A tryptophan on a beta strand was the most distinctive residue of the site on this target, an HTH arsR-type domain-containing protein. Nearby helices added a mixture of hydrophobic, polar and charged groups, which a 63-residue minibinder met with its three helices and a loop.

Target sequence: MEPLLIYKALSNETRCQILSWLKNPENHFDEKPYLEQDLNFQVGVCVGDIQLKTGLAQSVISSYLLTMKKAGLLDSDRIGKWTYYRRNEKTIREFSEYVQNEL

Starting binder sequence: MTREEAEEKVAKNGDMSPYMKTLAYEEIDKRDSVSLEEYNQIAKEAEKAEDEVEREVNGEPNQ

Every structure here was computed, and every binding outcome was inferred from those structures without any measurement. Each mutant was made from, and compared with, the current lead, meaning the best binder up to that point.

## Mutant 1: Glu50Leu

Glu50, in the binder's third helix, rested against the target's tryptophan, Trp82. The Glu50Leu change was predicted to hurt binding, and the starting design remained the current lead. The mutant could not be placed reliably on the target. Leucine might seem a natural partner for an aromatic ring, but this position may have been exposed enough to prefer a polar group.

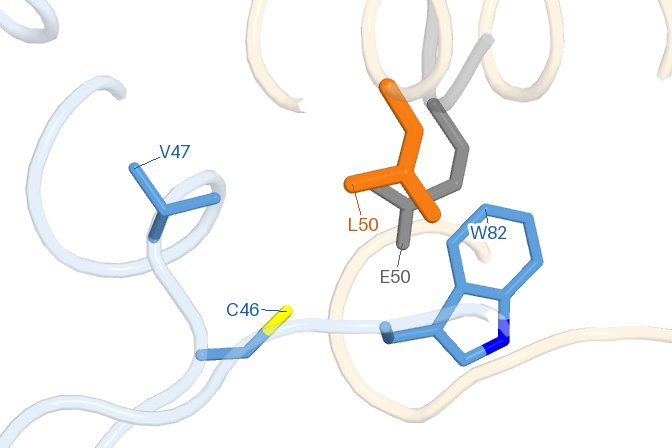
Glu50Leu is shown with the old side chain in gray, the new one in orange, and target residues Cys46, Val47 and Trp82 in blue. Each close-up shows one of several predicted models, with close polar atoms joined by dashes; some don't hold up in repeat predictions, and the text doesn't count them.

## Mutant 2: Glu26Arg

Glu26, in the binder's second helix, only grazed target Leu52. When introduced into this binder, Glu26Arg improved predicted binding and was carried forward. Arg26 packed against Leu52, and binder Tyr19 gained contact with the same leucine. Arginine's longer hydrocarbon stem probably covered this hydrophobic side chain better than glutamate could.

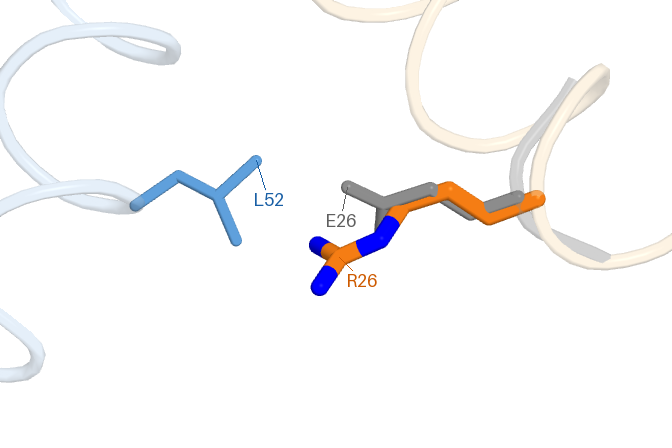
Glu26Arg is shown beside target Leu52.

## Mutant 3: Ala11Tyr and Met20Tyr

Ala11, in the binder's first helix, touched target Glu36, while Met20, in the second, had lain against target Trp82 in the starting design. With Ala11Tyr and Met20Tyr swapped in, the design ended up a much weaker binder in the predictions, and no trustworthy complex emerged. Either ring may have crowded the interface, but their effects could not be separated.

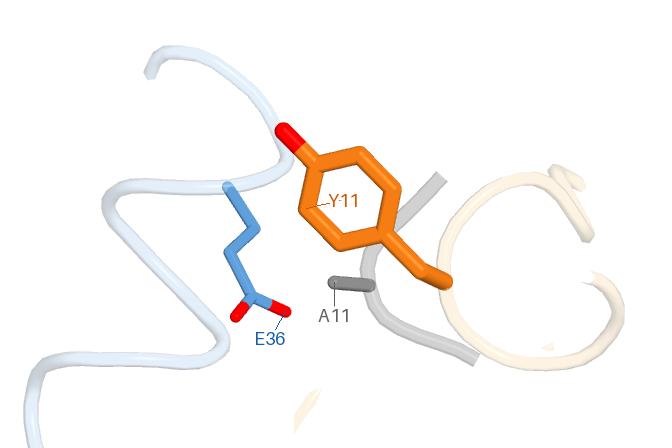
Ala11Tyr is shown beside target Glu36.

## Mutant 4: Glu50Leu with Arg26 present

Binder Glu50 still leaned on target Trp82 in the current lead, which now carried Arg26. Here the Glu50Leu change hurt predicted binding severely. Again the binder's placement was uncertain, suggesting that the added packing on target Leu52 could not make up for leucine at position 50.

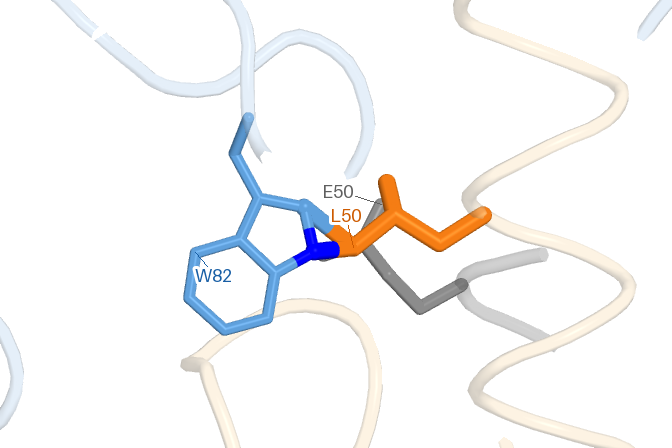
Glu50Leu is shown next to target Trp82.

## Mutant 5: Tyr19Asn

Tyr19, in the binder's second helix, lay across target Gly48, Asp49 and Leu52. Introducing Tyr19Asn greatly impaired modelled binding. Asn19 still reached Gly48 and Asp49 but missed Leu52. Glycine leaves an open patch on a helix, which a broad ring probably covered better than a small amide.

Elsewhere, binder Asn13, Arg26 and Val53 lost their respective contacts with target Gln37, Leu52 and Gly48. Gains by binder Asp15, Pro18 and Glu47, the last a salt bridge to target Lys81, did not compensate.

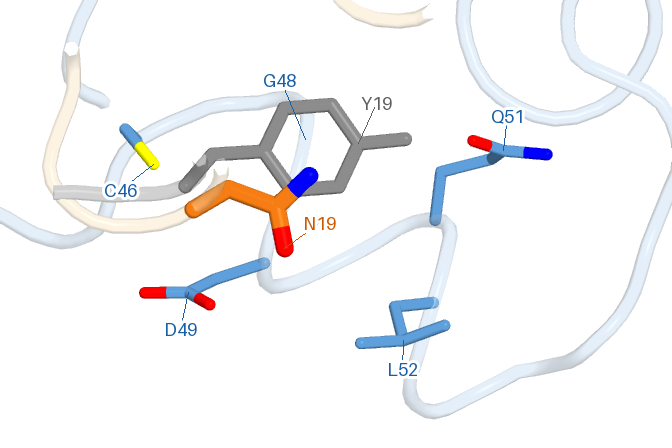
Tyr19Asn is shown among target Cys46, Gly48, Asp49, Gln51 and Leu52.

## Mutant 6: Asp15Phe

Asp15, in the loop between the binder's first two helices, made only glancing contact with target Trp82. Swapping in Asp15Phe left a far weaker predicted binder, with no dependable bound arrangement. Aspartate often stabilizes turns, so the loop's shape may have suffered, although the contacts offered no explanation.

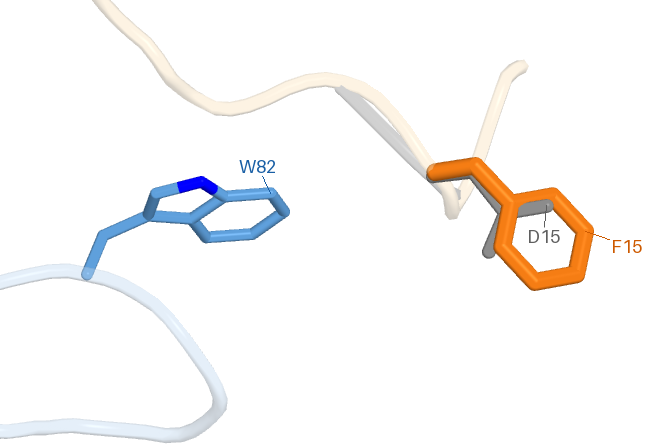
Asp15Phe is shown near target Trp82.

## Mutant 7: Asp29Glu and Glu56Ala

Asp29, in the binder's second helix, had no consistent partner on the target. Glu56, in the third, touched target Gln58 and Ser59 and made a backbone hydrogen bond to Ser62. Together, the Asp29Glu and Glu56Ala changes helped computed binding, and both joined the current lead.

Glu29 also lacked a lasting contact, while Ala56 let go of Ser59 but kept Gln58 and the bond to Ser62. Both new residues favor helices more than those they replaced, which may have steadied the binder, but neither could be credited alone.

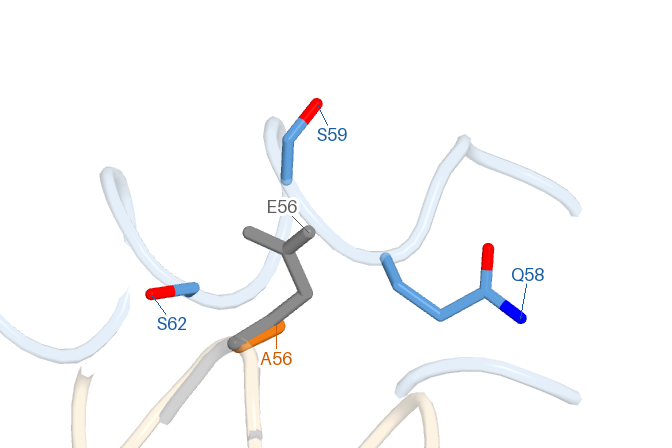
Glu56Ala is shown with target Gln58, Ser59 and Ser62.

## Mutant 8: Ala11Val

The methyl group of binder Ala11 sat against target Glu36. When introduced into the current lead, Ala11Val impaired predicted binding. Val11 still touched Glu36, and binder Met20 picked up contact with target Trp82, so the contacts did not explain the decline. Valine's greater bulk or its poorer fit in a helix may have been responsible.

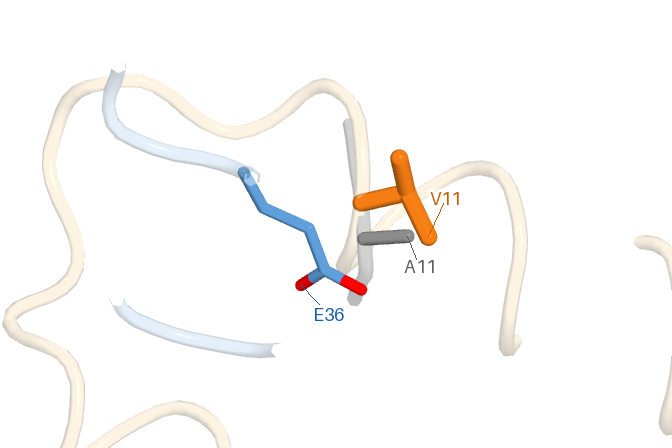
Ala11Val is shown next to target Glu36.

## Mutant 9: Lys21Asp

Lys21, in the binder's second helix, ran along target Pro33, Glu36 and Gln37 and formed a salt bridge with Glu36. With Lys21Asp swapped in, the design was expected to bind far more weakly. Its position on the target was unresolved. The replacement probably exchanged attraction to Glu36 for repulsion, while also removing the long stem used for packing.

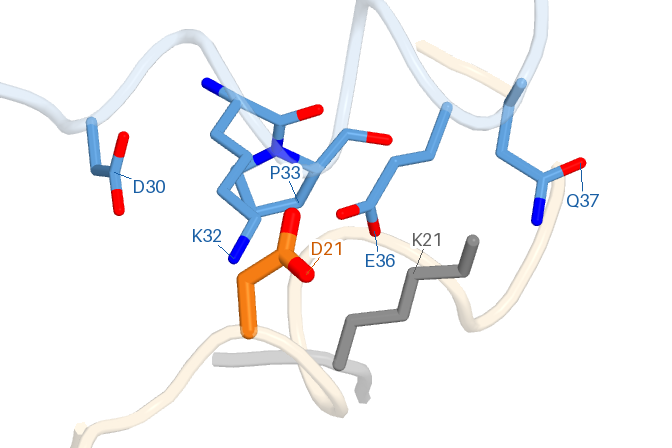
Lys21Asp is laid onto the earlier design's pose, near target Pro33, Glu36 and Gln37.

## Mutant 10: Pro18Leu

Pro18, at the start of the binder's second helix, nestled against target Pro33, Tyr34 and Tyr84. The Pro18Leu change badly hurt predicted binding, leaving no credible complex to inspect. Proline suits both the first turn of a helix and the faces of aromatic rings, and leucine may have served less well in either role.

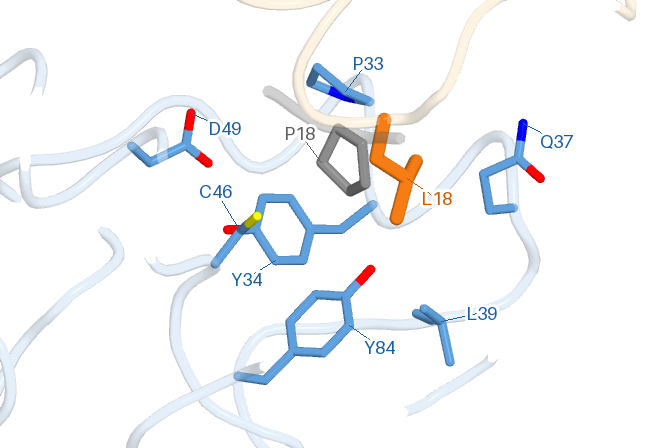
Pro18Leu is shown among target residues including Pro33, Tyr34, Cys46 and Tyr84.

## Mutant 11: Pro18Ala and Glu50Met

Binder Pro18 met target Pro33, Tyr34 and Tyr84, and binder Glu50 met target Trp82. Introduced together, Pro18Ala and Glu50Met sharply impaired computed binding, and the mutant could not be positioned with confidence. Both the loss of proline and a hydrophobic residue at position 50 echoed earlier mutants, but the pairing hid how much each mattered.

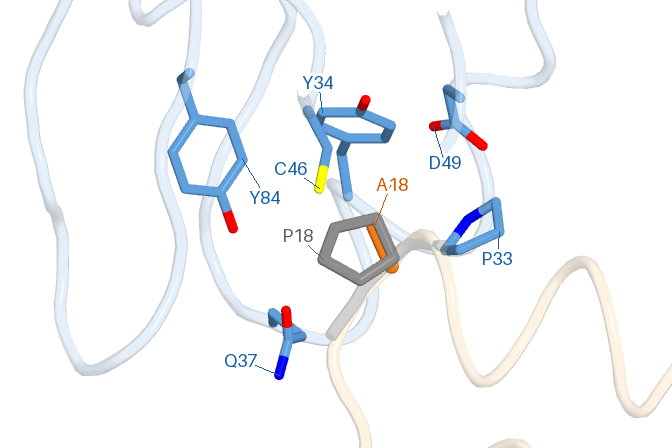
Pro18Ala is shown with target residues including Pro33, Tyr34 and Tyr84.

## Mutant 12: Lys21Arg and Glu54Asp

Binder Lys21 formed the salt bridge to target Glu36. Glu54, in the binder's third helix, packed against target Trp82 and Thr83 and hydrogen-bonded to that threonine's backbone and side chain. Swapping in Lys21Arg and Glu54Asp produced a much weaker predicted binder, although both charges were conserved.

Arg21 kept the lysine's contacts. Asp54 kept the hydrogen bonds and added a salt bridge to target Arg78, but stopped packing against Thr83. Binder Asp15 and Pro18 gained contacts, while Asn13, Arg26 and Val53 lost some. The shorter aspartate may have pulled the binder out of register, though arginine could also have contributed.

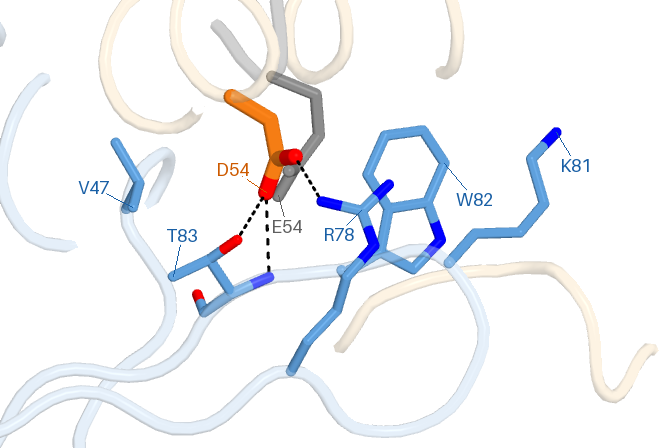
Glu54Asp is shown with target Val47, Arg78, Lys81, Trp82 and Thr83.

## Mutant 13: Glu54Tyr

Binder Glu54, with its hold on target Trp82 and Thr83, was next replaced alone. The Glu54Tyr change hurt modelled binding greatly. Tyr54 lost that hold and merely brushed target Arg78 and Lys81. A bulky phenol apparently could not stand in for a carboxylate accepting hydrogen bonds from the strand.

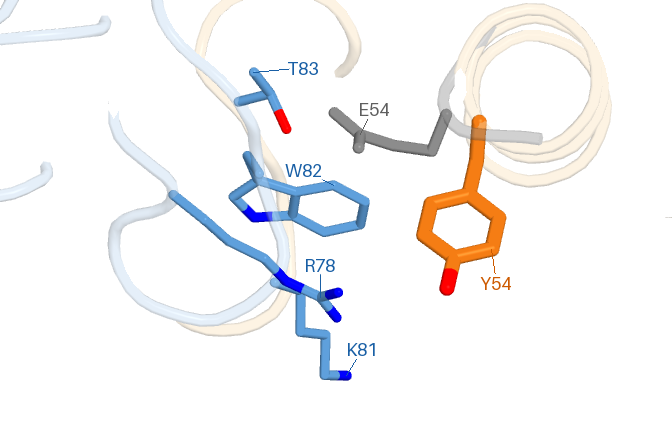
Glu54Tyr is shown near target Arg78, Lys81, Trp82 and Thr83.

## Mutant 14: Glu50Asn

Binder Glu50 lay against target Trp82. When introduced into this binder, Glu50Asn improved predicted binding, and the mutant became the current lead. Asn50 scarcely reached Trp82, while binder Pro18 gained contact with target Cys46. Taken with the leucine results, this suggested that a small, neutral, polar side chain was worth more here than packing against the tryptophan.

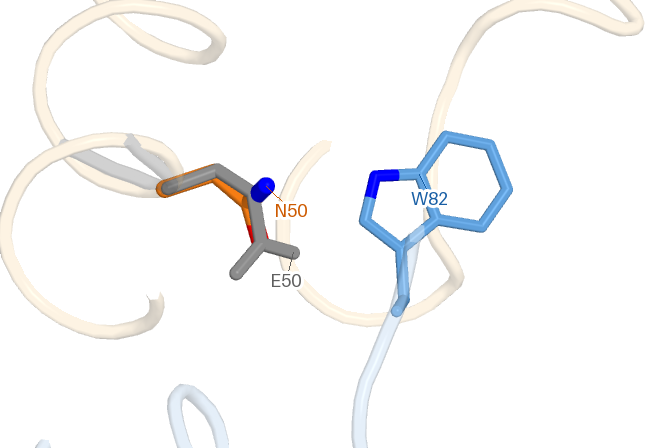
Glu50Asn is shown beside target Trp82.

## Mutant 15: Ala56Gly

Binder Ala56 touched target Gln58 and made a backbone hydrogen bond to Ser62. With Ala56Gly swapped in, the mutant was predicted to bind much like the current lead, which was retained. Gly56 only skimmed both partners. Binder Pro18 lost target Cys46, and binder Glu52 lost a hydrogen bond to Gln58. New packing by binder Val57 against target Thr83 and Tyr85 may have offset these losses.

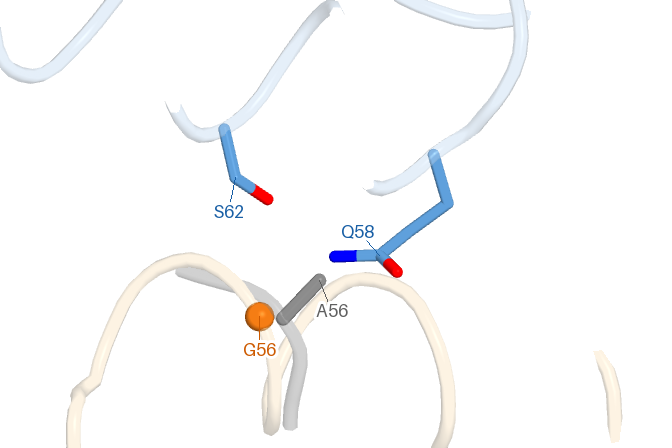
Ala56Gly is shown with target Gln58 and Ser62.

## Mutant 16: Tyr19Leu

Binder Tyr19 now covered target Cys46, Gly48, Asp49 and Leu52. The Tyr19Leu change hurt predicted binding by a wide margin. Leu19 retained only Gly48 and Leu52, while binder Pro18 parted from target Pro33 and binder Val53 from Gly48. Since asparagine had kept Asp49 and leucine kept Leu52, tyrosine's advantage probably lay in spanning both the polar and hydrophobic sides of this patch.

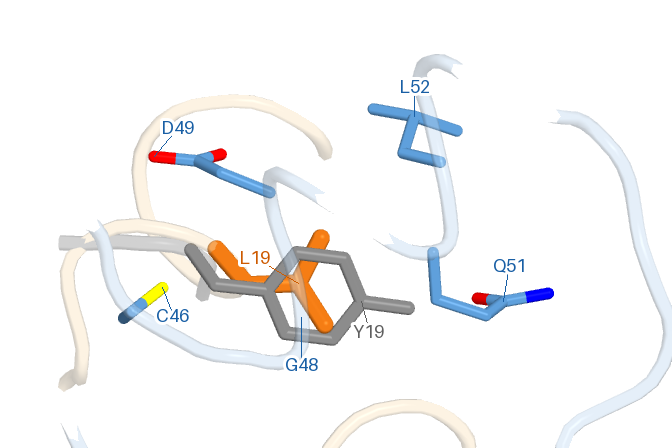
Tyr19Leu is shown among target Cys46, Gly48, Asp49, Gln51 and Leu52.

## Mutant 17: Pro18Asp

Binder Pro18 sat among target Pro33, Tyr34, Cys46 and Tyr84. Introducing Pro18Asp strongly impaired computed binding, and no reliable binding mode was found. Aspartate is usually comfortable at the start of a helix, so the likelier cause was the loss of proline's close fit, compounded by a charge in a largely nonpolar pocket.

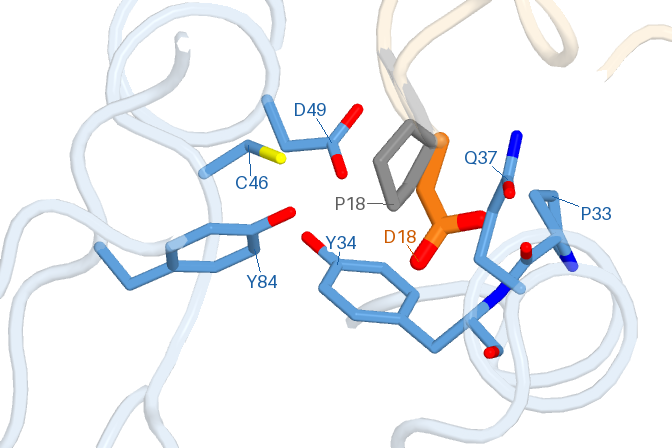
Pro18Asp is laid onto the earlier design's pose, near target Pro33, Tyr34, Cys46 and Tyr84.

## What the predictions favored

The best design overall was mutant 14, which carried Glu26Arg, Asp29Glu, Glu50Asn and Glu56Ala. It was predicted to bind far better than the starting design, and its interface was modelled with confidence.

Final binder sequence: MTREEAEEKVAKNGDMSPYMKTLAYREIEKRDSVSLEEYNQIAKEAEKANDEVERAVNGEPNQ

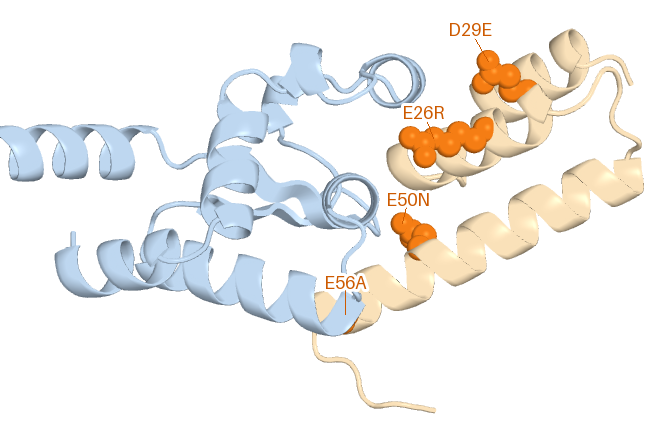
The final complex is shown with the target in pale blue, the binder in pale orange, and side chains that differ from the start as orange spheres.

The predictions favored a binder anchored through its second and third helices. In the second, they called for proline at position 18 against target Pro33, Tyr34 and Tyr84, a broad tyrosine ring at 19 over target Gly48 and its neighbors, and a long, positive side chain at 21 facing target Glu36. In the third, they called for glutamate at 54, hydrogen-bonded to target Thr83. Binder Val53 and Val57 packed against target Val47, but neither was varied.

Around these anchors, the predictions preferred arginine at binder position 26 to reach target Leu52, a small polar residue at 50, alanine at 11 and aspartate at 15, while position 56 needed little side chain. They disfavored replacing the rings at 18 and 19, setting a negative charge opposite target Glu36, and placing large hydrophobic groups at binder positions 15 or 50, however close those lay to the target's tryptophan.